# Reading a minibinder's interface with a bacterial YdhG-like protein

The surface this binder covers is a patch of beta strands and neighboring loops on a bacterial YdhG-like domain-containing protein. Positively charged arginines and lysines share it with tyrosines and smaller nonpolar side chains. Against it lies a helical minibinder of 76 residues.

Target sequence: MAAGANGDTESVANKTQPTGADVEEFLGTLTDDVTRADCGHLIDLMRAATGEPAAMWGPSIIGFGNRTYRYASGHHGNTALIGFAPRSTALVLYLSLDLDDHRDALQRLGKHRTGKGCLYIKRLADVDESELRALIESSVRAARALSADS

Starting binder sequence: DEAEKIMEKMEEKAGKPSYEYYLEVMKEARKAGITREEFAELFEEFLENMLMSGALSKEQVEELRKILREVLKEWQ

Folding the sequences together gives this model.
């Protein structure tokens, strides 16, 4: 391995590792019931797609699994296979997909916005669950393929 | 809404950031009624999104944090 088993030997503030913080405690800080329910549903979908438990990867990022990658600086780090965060403007899904390759799926998905590697959804009720599940599964497959250097 | 529009503008030039660009984004946010504290929070969310998605390196995020600190000095 280019780094330790989970990459903790490269830690700089360890934002690229699970923090050990309690996911349920974090969810309890959310004041909006719809957001909290949507987070629970995303956890179910991502746990099912990865086979991994949810873990906090920072103060508000919920991630699943672990893979090693190389920073632009040349150092190695870790990231989750897939994850999301409830943000003030949207639920942000961190997908390891080139979203340009998934245009048809995104058009069928429902209301959303895309950024580079990010899918922004205000409410899960705005999107088709089966299309969302398929994107999540594709992202996990893509992320595992990228783990060739871990 | 206005916070979402400001976030989109932050992302638009993240790969080639400039003080002048982010100063204008800040002025737009202020005109839209976004407080200084809200703008800083949105900016940090933007940075975390870019880092976690892999769109920006850690070094690029730190450069943008320096720009944030400089533009916030002009909040008036």
């Amino acid at each position: 391995m280019a780094a330790g088993a989970n990459g903790d030997t490269e830690s700089v503030a360890n934002k690229t590792q699970p923090t050990g913080a309690d996911v349920e405690e974090f969810l309890g800080t959310l004041t909006d019931d719809v957001t909290r329910a949507d987070c629970g549903h995303l956890i179910d979908l991502m746990r099912a797609a990865t086979g991994e438990p949810a873990a906090m990867w920072g103060p508000s990022i919920i991630g699943f699994g672990n893979r090693t990658y190389r920073y632009a600086s040349g150092h190695h780090g870790n990231t989750a296979l897939i994850g999301f965060a409830p943000r003030s403007t949207a639920l942000v899904l961190y997908l390891s997909l080139d979203l340009d390759d998934h245009r048809d799926a995104l058009q069928r998905l429902g209301k959303h916005r895309t950024g580079k590697g990010c899918l922004y959804i205000k409410r899960l009720a705005d999107v088709d669950e089966s299309e969302l599940r398929a994107l999540i599964e594709s992202s996990v497959r893509a992320a595992r393929a990228l783990s060739a250097d871990s | 809404d206005e916070a979402e529009k400001i976030m989109e503008k932050m992302e638009e030039k993240a790969g080639k950031p400039s003080y002048e660009y982010y100063l204008e984004v800040m002025k737009e946010a202020r005109k839209a009624g976004i407080t200084r504290e809200e703008f800083a929070e949105l900016f940090e969310e933007f940075l975390e999104n870019m880092l976690m998605s892999g769109a920006l390196s850690k070094e690029q995020v730190e450069e943008l944090r320096k720009i944030l600190r400089e533009v916030l000095k002009e909040w008036q």

Every complex here is a computed model, and every binding outcome is predicted rather than measured. Each design is compared with the working design, the best one up to that point.

## Glutamates on helices 1, 3 and 4

What happens when E11→Q and E45→T remove two negative charges? On helix 1, E11 forms a salt bridge with target R113 and a hydrogen bond with target Y120. On helix 3, E45 rests against target R87 and hydrogen-bonds to target S88. Predicted affinity is far lower, and the binder has no reliable placement. Losing acids beside two arginines is a plausible cause, though their shares cannot be separated.

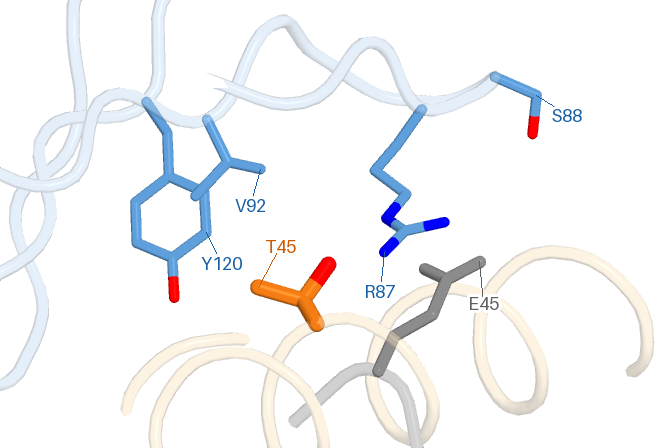
E45→T near target R87 and S88, with the old side chain gray, the new one orange and target residues blue. These views use one predicted model apiece and draw its polar contacts as dashes; some don't hold up in repeat predictions, and the text doesn't count them.

Does E59→H matter, at a helix 4 position with no lasting target contact? Predicted affinity is essentially unchanged. Histidine finds no steady partner either, and E59 stays.

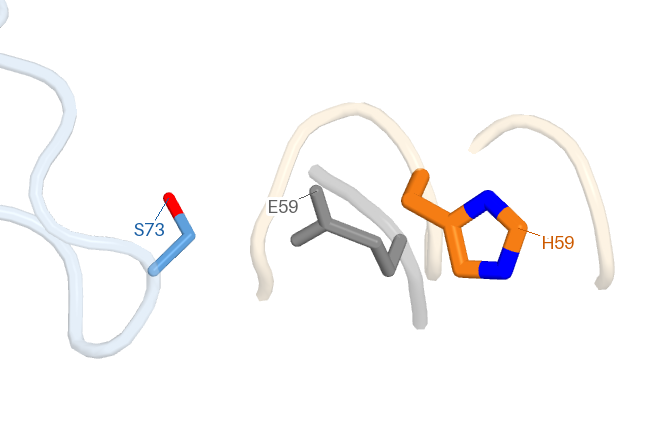
E59→H beside target S73.

What about a nonpolar replacement for the same unengaged glutamate, E59→I? Again the prediction hardly moves, and E59 remains. Isoleucine also makes no lasting contact, suggesting that this position contributes little to the interface.

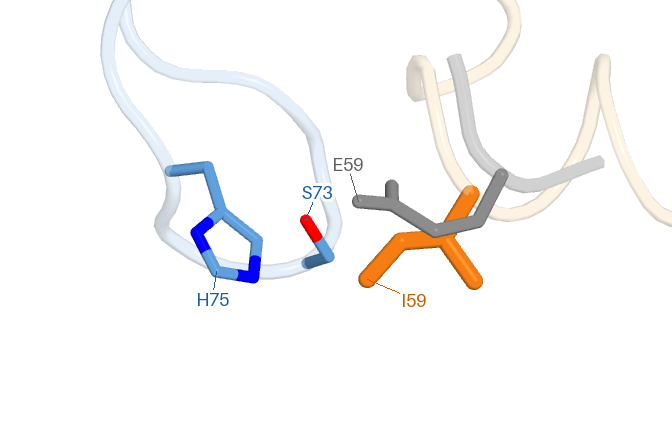
E59→I with target S73 and H75.

How does E8→I fare on helix 1, where the glutamate both lies against target R113 and forms a salt bridge with it? The replacement is predicted to boost binding and enters the working design. Isoleucine keeps the packing without the charge pair. Exposed salt bridges often gain little because water competes for both partners, so a nonpolar neighbor for arginine's carbon chain may be worth more here.

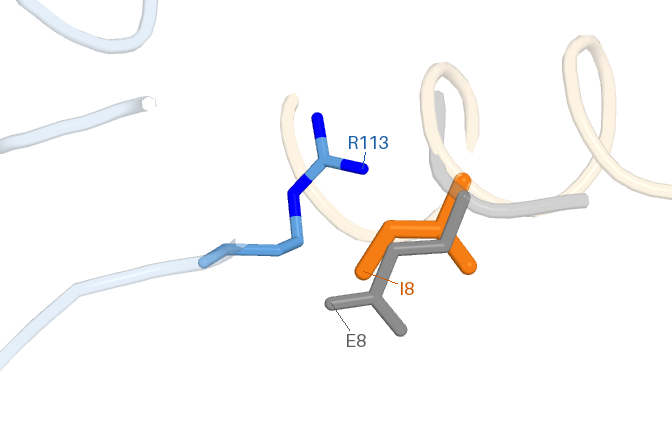
E8→I beside target R113.

## Helix 3 and the loop that follows

What does removing a hydroxyl with S53→A do? This helix 3 serine hydrogen-bonds to the backbone of target K116 and touches target G117. Predicted affinity is lower, so the working design is unchanged. The binder sits differently, with alanine against target Y94 and G117. The missing hydrogen bond may matter in this sequence context.

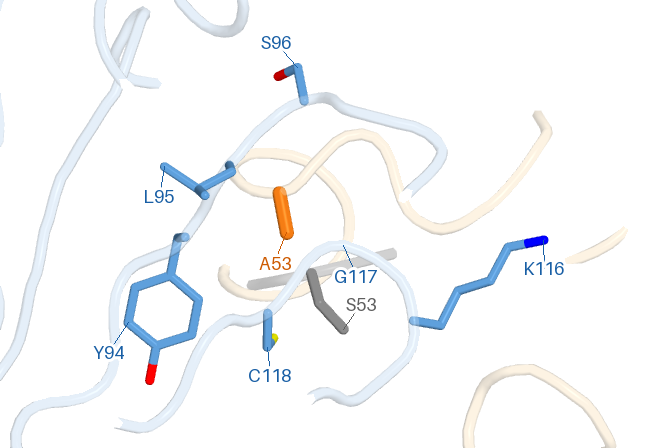
S53→A among target Y94, K116 and G117.

How does helix 3 respond to two positive charges, E45→K and N49→R? E45 contacts target R87 and S88, while N49 hydrogen-bonds to target R87 and Y94 and nestles against target V92 and Y94. This design is expected to be a much weaker binder. No dependable arrangement emerges, perhaps because both new side chains repel target R87.

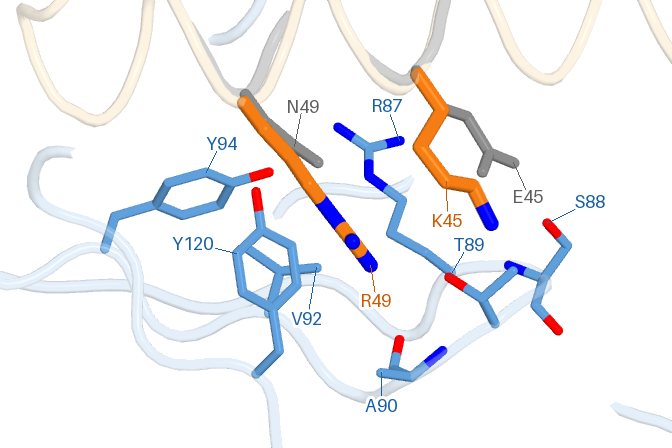
N49→R and E45→K overlaid on the earlier pose, near target R87, S88 and Y94.

Does a charge reversal count at a helix 3 position with no steady target partner, as in E41→K? It is predicted to diminish binding and is set aside. Lysine finds no partner, but the binder shifts: E11 loses its salt bridge to target R113, and E45 leaves target R87 and S88. Meanwhile, binder S53 reaches target Y94 and S96, and binder K58 meets target Y71. The effect appears indirect, and local contacts do not explain it.

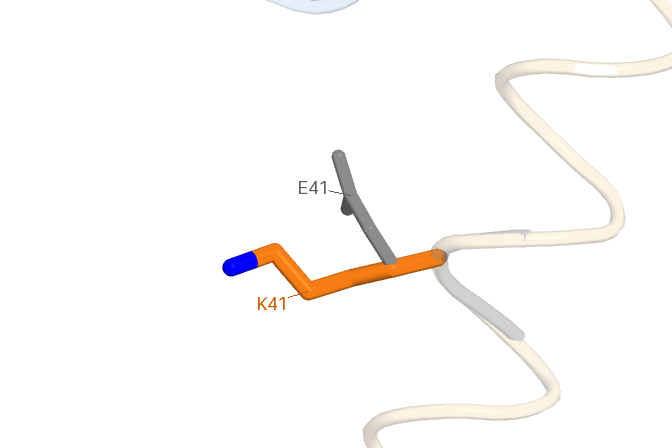
E41→K, with the old binder overlaid on the new pose and no target residue near enough to draw.

What follows from pairing A55→D with R69→F? A55, in the loop after helix 3, touches target K116, while R69 on helix 4 has no regular contact. Predicted affinity is lower. Aspartate still touches the lysine and phenylalanine remains unengaged, but binder S53 loses its hydrogen bond to the target K116 backbone. That loss may contribute, although either replacement could be responsible.

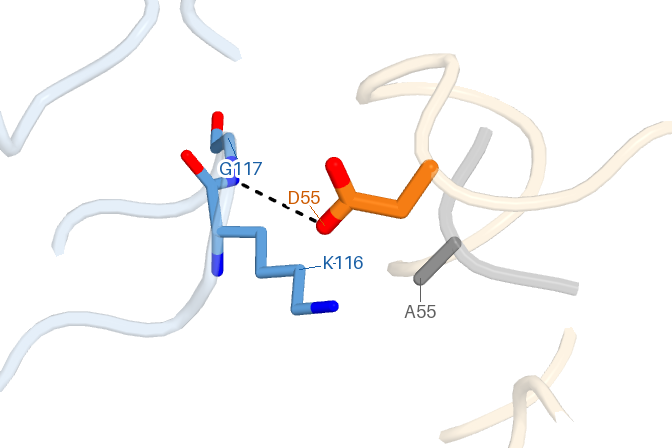
A55→D beside target K116 and G117.

What if D1→Y accompanies N49→V? The N-terminal D1 pairs with the charge of target K122, and N49 links target R87 and Y94. The combination is predicted to diminish binding sharply, leaving the binder's position uncertain. Valine cannot make asparagine's side-chain hydrogen bonds and tyrosine lacks aspartate's charge, so both could carry a cost.

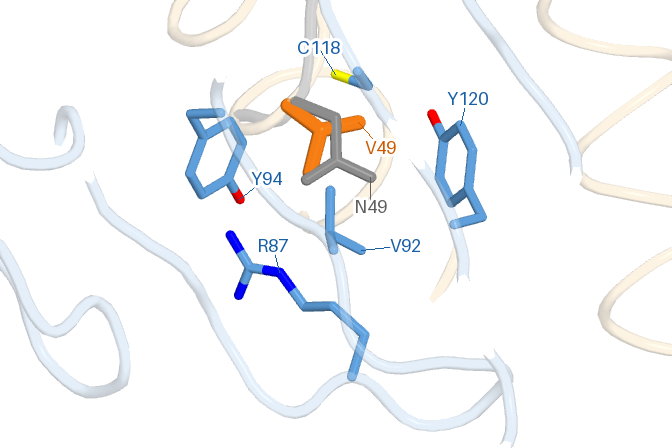
N49→V overlaid on the earlier pose, among target R87, V92 and Y94.

How do I8→E and N49→T work together? The first restores glutamate where isoleucine touches target R113, and the second shortens the residue bonded to target R87 and Y94. The result is expected to be a weaker binder. In a shifted pose, E8 regains its salt bridge, while T49 bonds to target Y94 and touches target C118 but misses R87. Giving up isoleucine could account for the decline, so threonine's share is unclear.

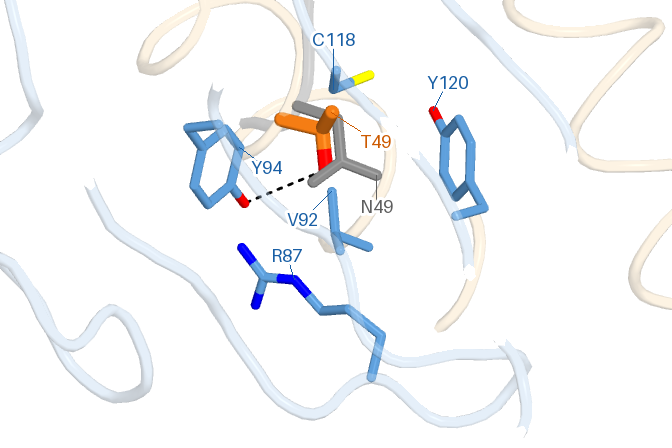
N49→T with target R87, Y94 and C118.

What does A55→E do alone, placing an acid where alanine touches target K116? Predicted affinity is lower. Glutamate leans on the lysine without forming a salt bridge, and binder S53 again loses its bond to the target backbone. Both designs with an acid here share that loss, suggesting that small, neutral alanine fits this loop better.

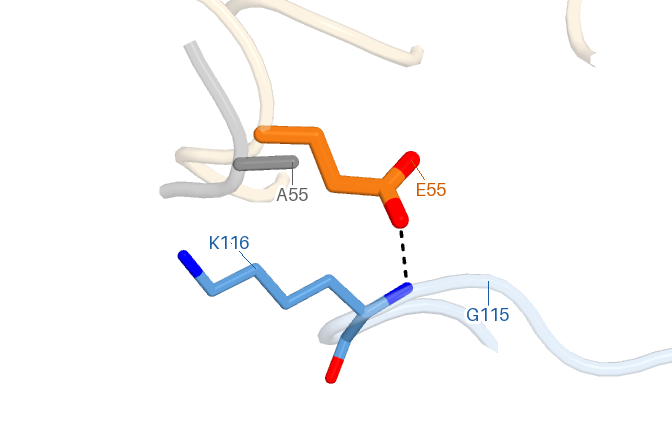
A55→E near target G115 and K116.

What comes of making helix 3 more hydrophobic with E48→Y and N49→L? E48 forms a salt bridge with target R87, and N49 hydrogen-bonds to that arginine and target Y94. Predicted affinity is much lower, and modeling yields no trustworthy pose. A likely reason is that the arginine loses two polar partners at once. The working design still carries only E8→I.

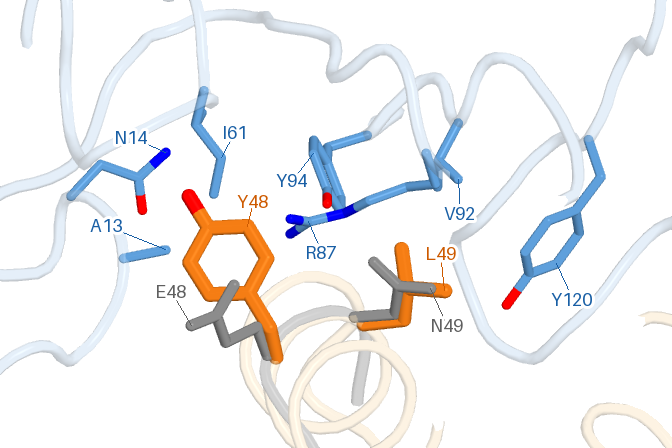
N49→L and E48→Y overlaid on the earlier pose, near target I61, R87 and Y94.

## The margins of helices 1 and 3

What happens when M7→V is combined with E41→K? M7 on helix 1 only grazes target T89 and R113, and E41 has no steady partner. Predicted affinity is higher, and both replacements join the working design. V7 brushes target R113, and K41 brushes target S88. Since E41→K alone is unfavorable in the same background, valine appears to make the difference, though these faint contacts do not show how.

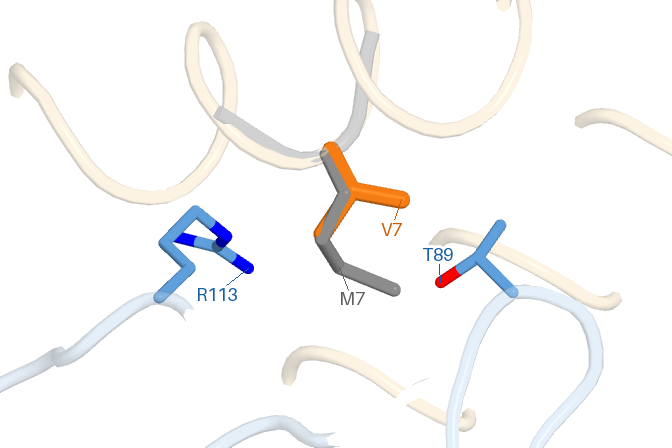
M7→V beside target T89 and R113.

And M10→F together with S53→A? M10 on helix 1 makes no sustained target contact, while S53 bonds to the target K116 backbone and touches target G117. This design is expected to be a stronger binder, and both replacements are carried forward. F10 remains unengaged, and A53 lightly meets target Y94, K116, G117 and C118. The contacts leave the gain unexplained. Phenylalanine might improve the binder's own packing, but the background has also changed since S53→A stood alone, so neither replacement earns sole credit.

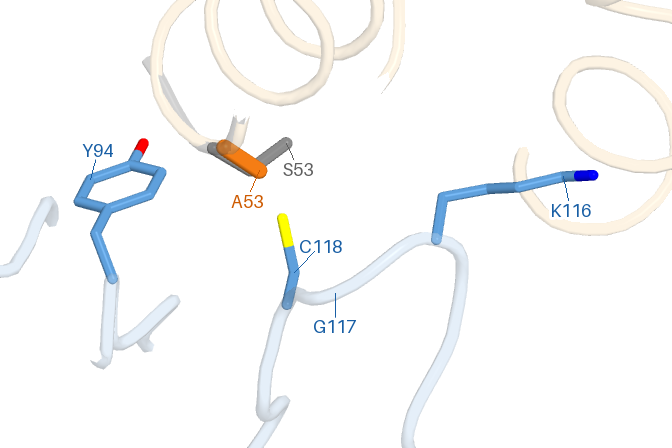
S53→A with target Y94, K116, G117 and C118.

## Around the target's arginines

How do I8→E and N49→T behave in this background, where I8 still touches target R113 and N49 still bonds to target R87 and Y94? Predicted affinity is far lower. E8 recovers its salt bridge, and T49 keeps both hydrogen-bond partners while trading contact with target V92 for Y120. Binder A53 settles against target G117 and C118, but binder M50 leaves target K116. Altered packing may be the cost, since the polar contacts alone look satisfactory.

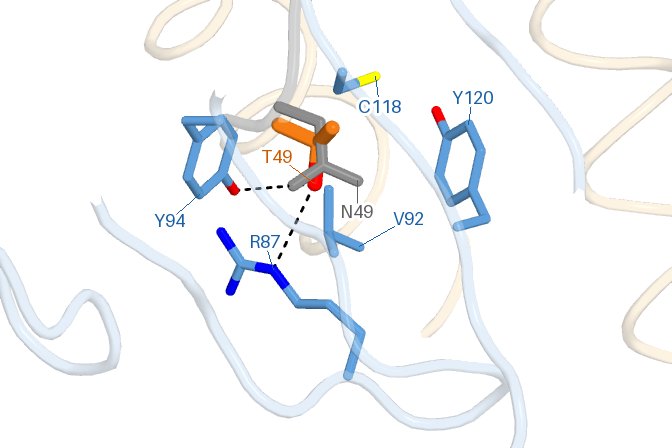
N49→T among target R87, V92, Y94 and Y120.

What is the effect of two nonpolar replacements, D1→L and E48→I? D1 now only skims target K122, whereas E48 holds its salt bridge to target R87. Together they are predicted to diminish binding greatly. The binder adopts another pose, with the L1 backbone hydrogen-bonded to target T89 and I48 against target I61. The lost salt bridge may help orient helix 3, though this pair does not isolate it.

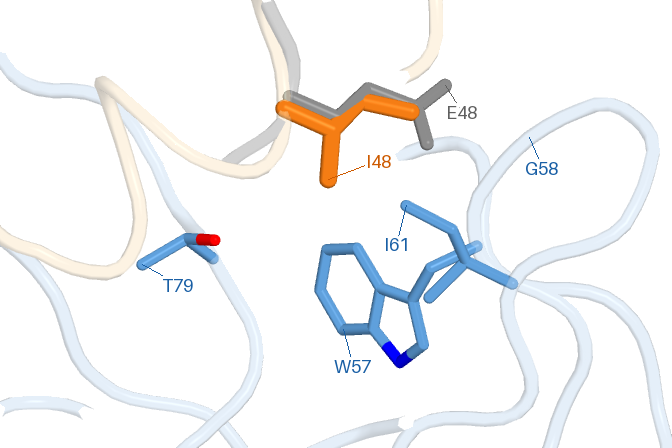
E48→I near target W57, I61 and T79, with the old binder overlaid on the new pose.

Where do E11→D and E48→Y lead? E11 pairs with target R113, touches target K116 and hydrogen-bonds to target Y120, while E48 pairs with target R87. A far weaker binder is expected, with no well-defined placement. Aspartate keeps the charge but may lack the reach, and tyrosine cannot supply the other salt bridge.

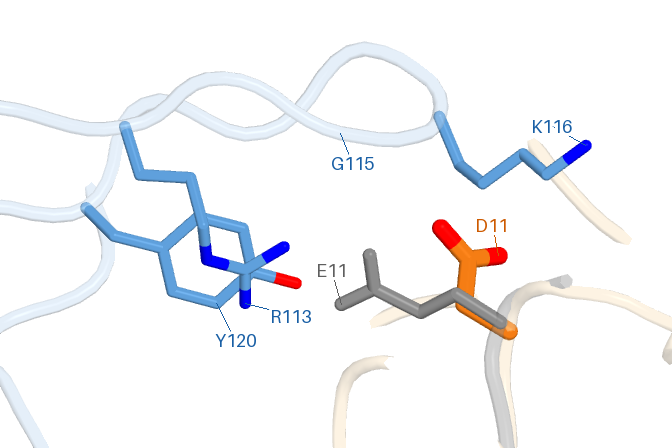
E11→D overlaid on the earlier pose, near target R113, K116 and Y120.

What does N49→F do alone, putting an aromatic ring where asparagine meets target R87, V92 and Y94? Predicted affinity is much lower, and the binder cannot be placed with confidence. Phenylalanine lacks the amide's hydrogen-bonding groups and probably crowds the site.

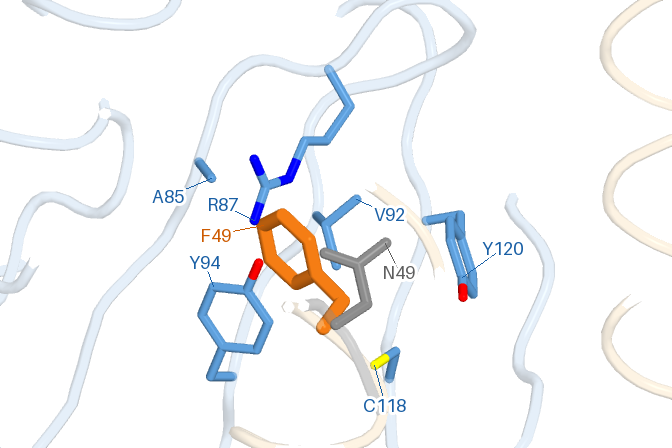
N49→F overlaid on the earlier pose, among target R87, V92, Y94 and Y120.

How does E45→R fare, where glutamate lies against target R87 and S88 and hydrogen-bonds to that serine's backbone and side chain? It is predicted to diminish binding severely. R45 finds no lasting partner, and the binder shifts. Binder E4 moves from target K122 to target R87 and S88, while I8's packing and E11's salt bridge with target R113 are lost. Repulsion from target R87 and the loss of hydrogen-bond acceptors plausibly unsettle both helices.

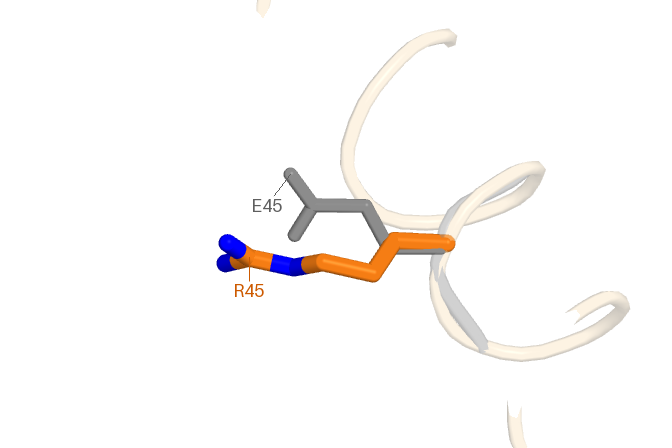
E45→R, with the old binder overlaid on the new pose and no target residue near enough to draw.

## The whole interface

The best design in the series carries M7→V, E8→I, M10→F, E41→K and S53→A. Its predicted affinity is far higher than that of the starting design, and its interface is modeled with confidence.

Final binder sequence: DEAEKIVIKFEEKAGKPSYEYYLEVMKEARKAGITREEFAKLFEEFLENMLMAGALSKEQVEELRKILREVLKEWQ

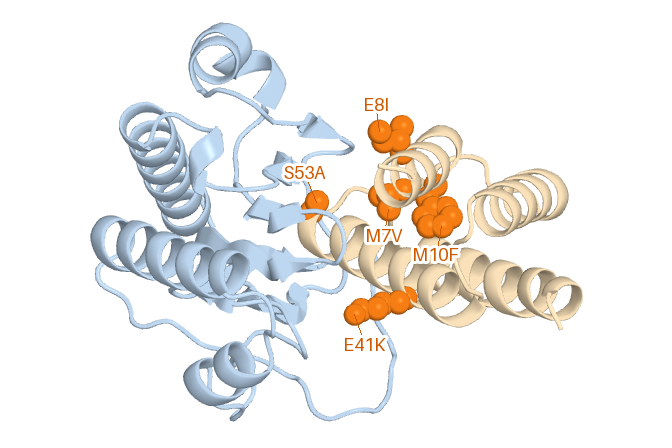
The final complex, with the target pale blue, the binder pale orange and side chains that differ from the start as orange spheres.

The predictions favor a precise polar arrangement on helix 3: asparagine at 49 to link target R87 and Y94, flanked by glutamates at 45 and 48 that engage target R87 and S88. On helix 1, they favor isoleucine at 8 against target R113 and glutamate at 11 reaching target R113 and Y120. The evidence for positions 11 and 48 comes from contacts and paired replacements only.

Around these positions, binder A55 and M50 rest against target K116, and binder M52 covers target I61 and Y94. Binder E4 forms salt bridges with target R113 and K122, as binder K58 does with target E10. Of this supporting group, only position 55 is varied, and alanine is preferred.

The predictions argue against positive charge at 45, an acid at 55, bulky or nonpolar side chains at 49, and stripping away the glutamates at 11 and 48. They favor an acid where it can make a well-placed bond, and a nearby positive charge on the target is not reason enough to add one.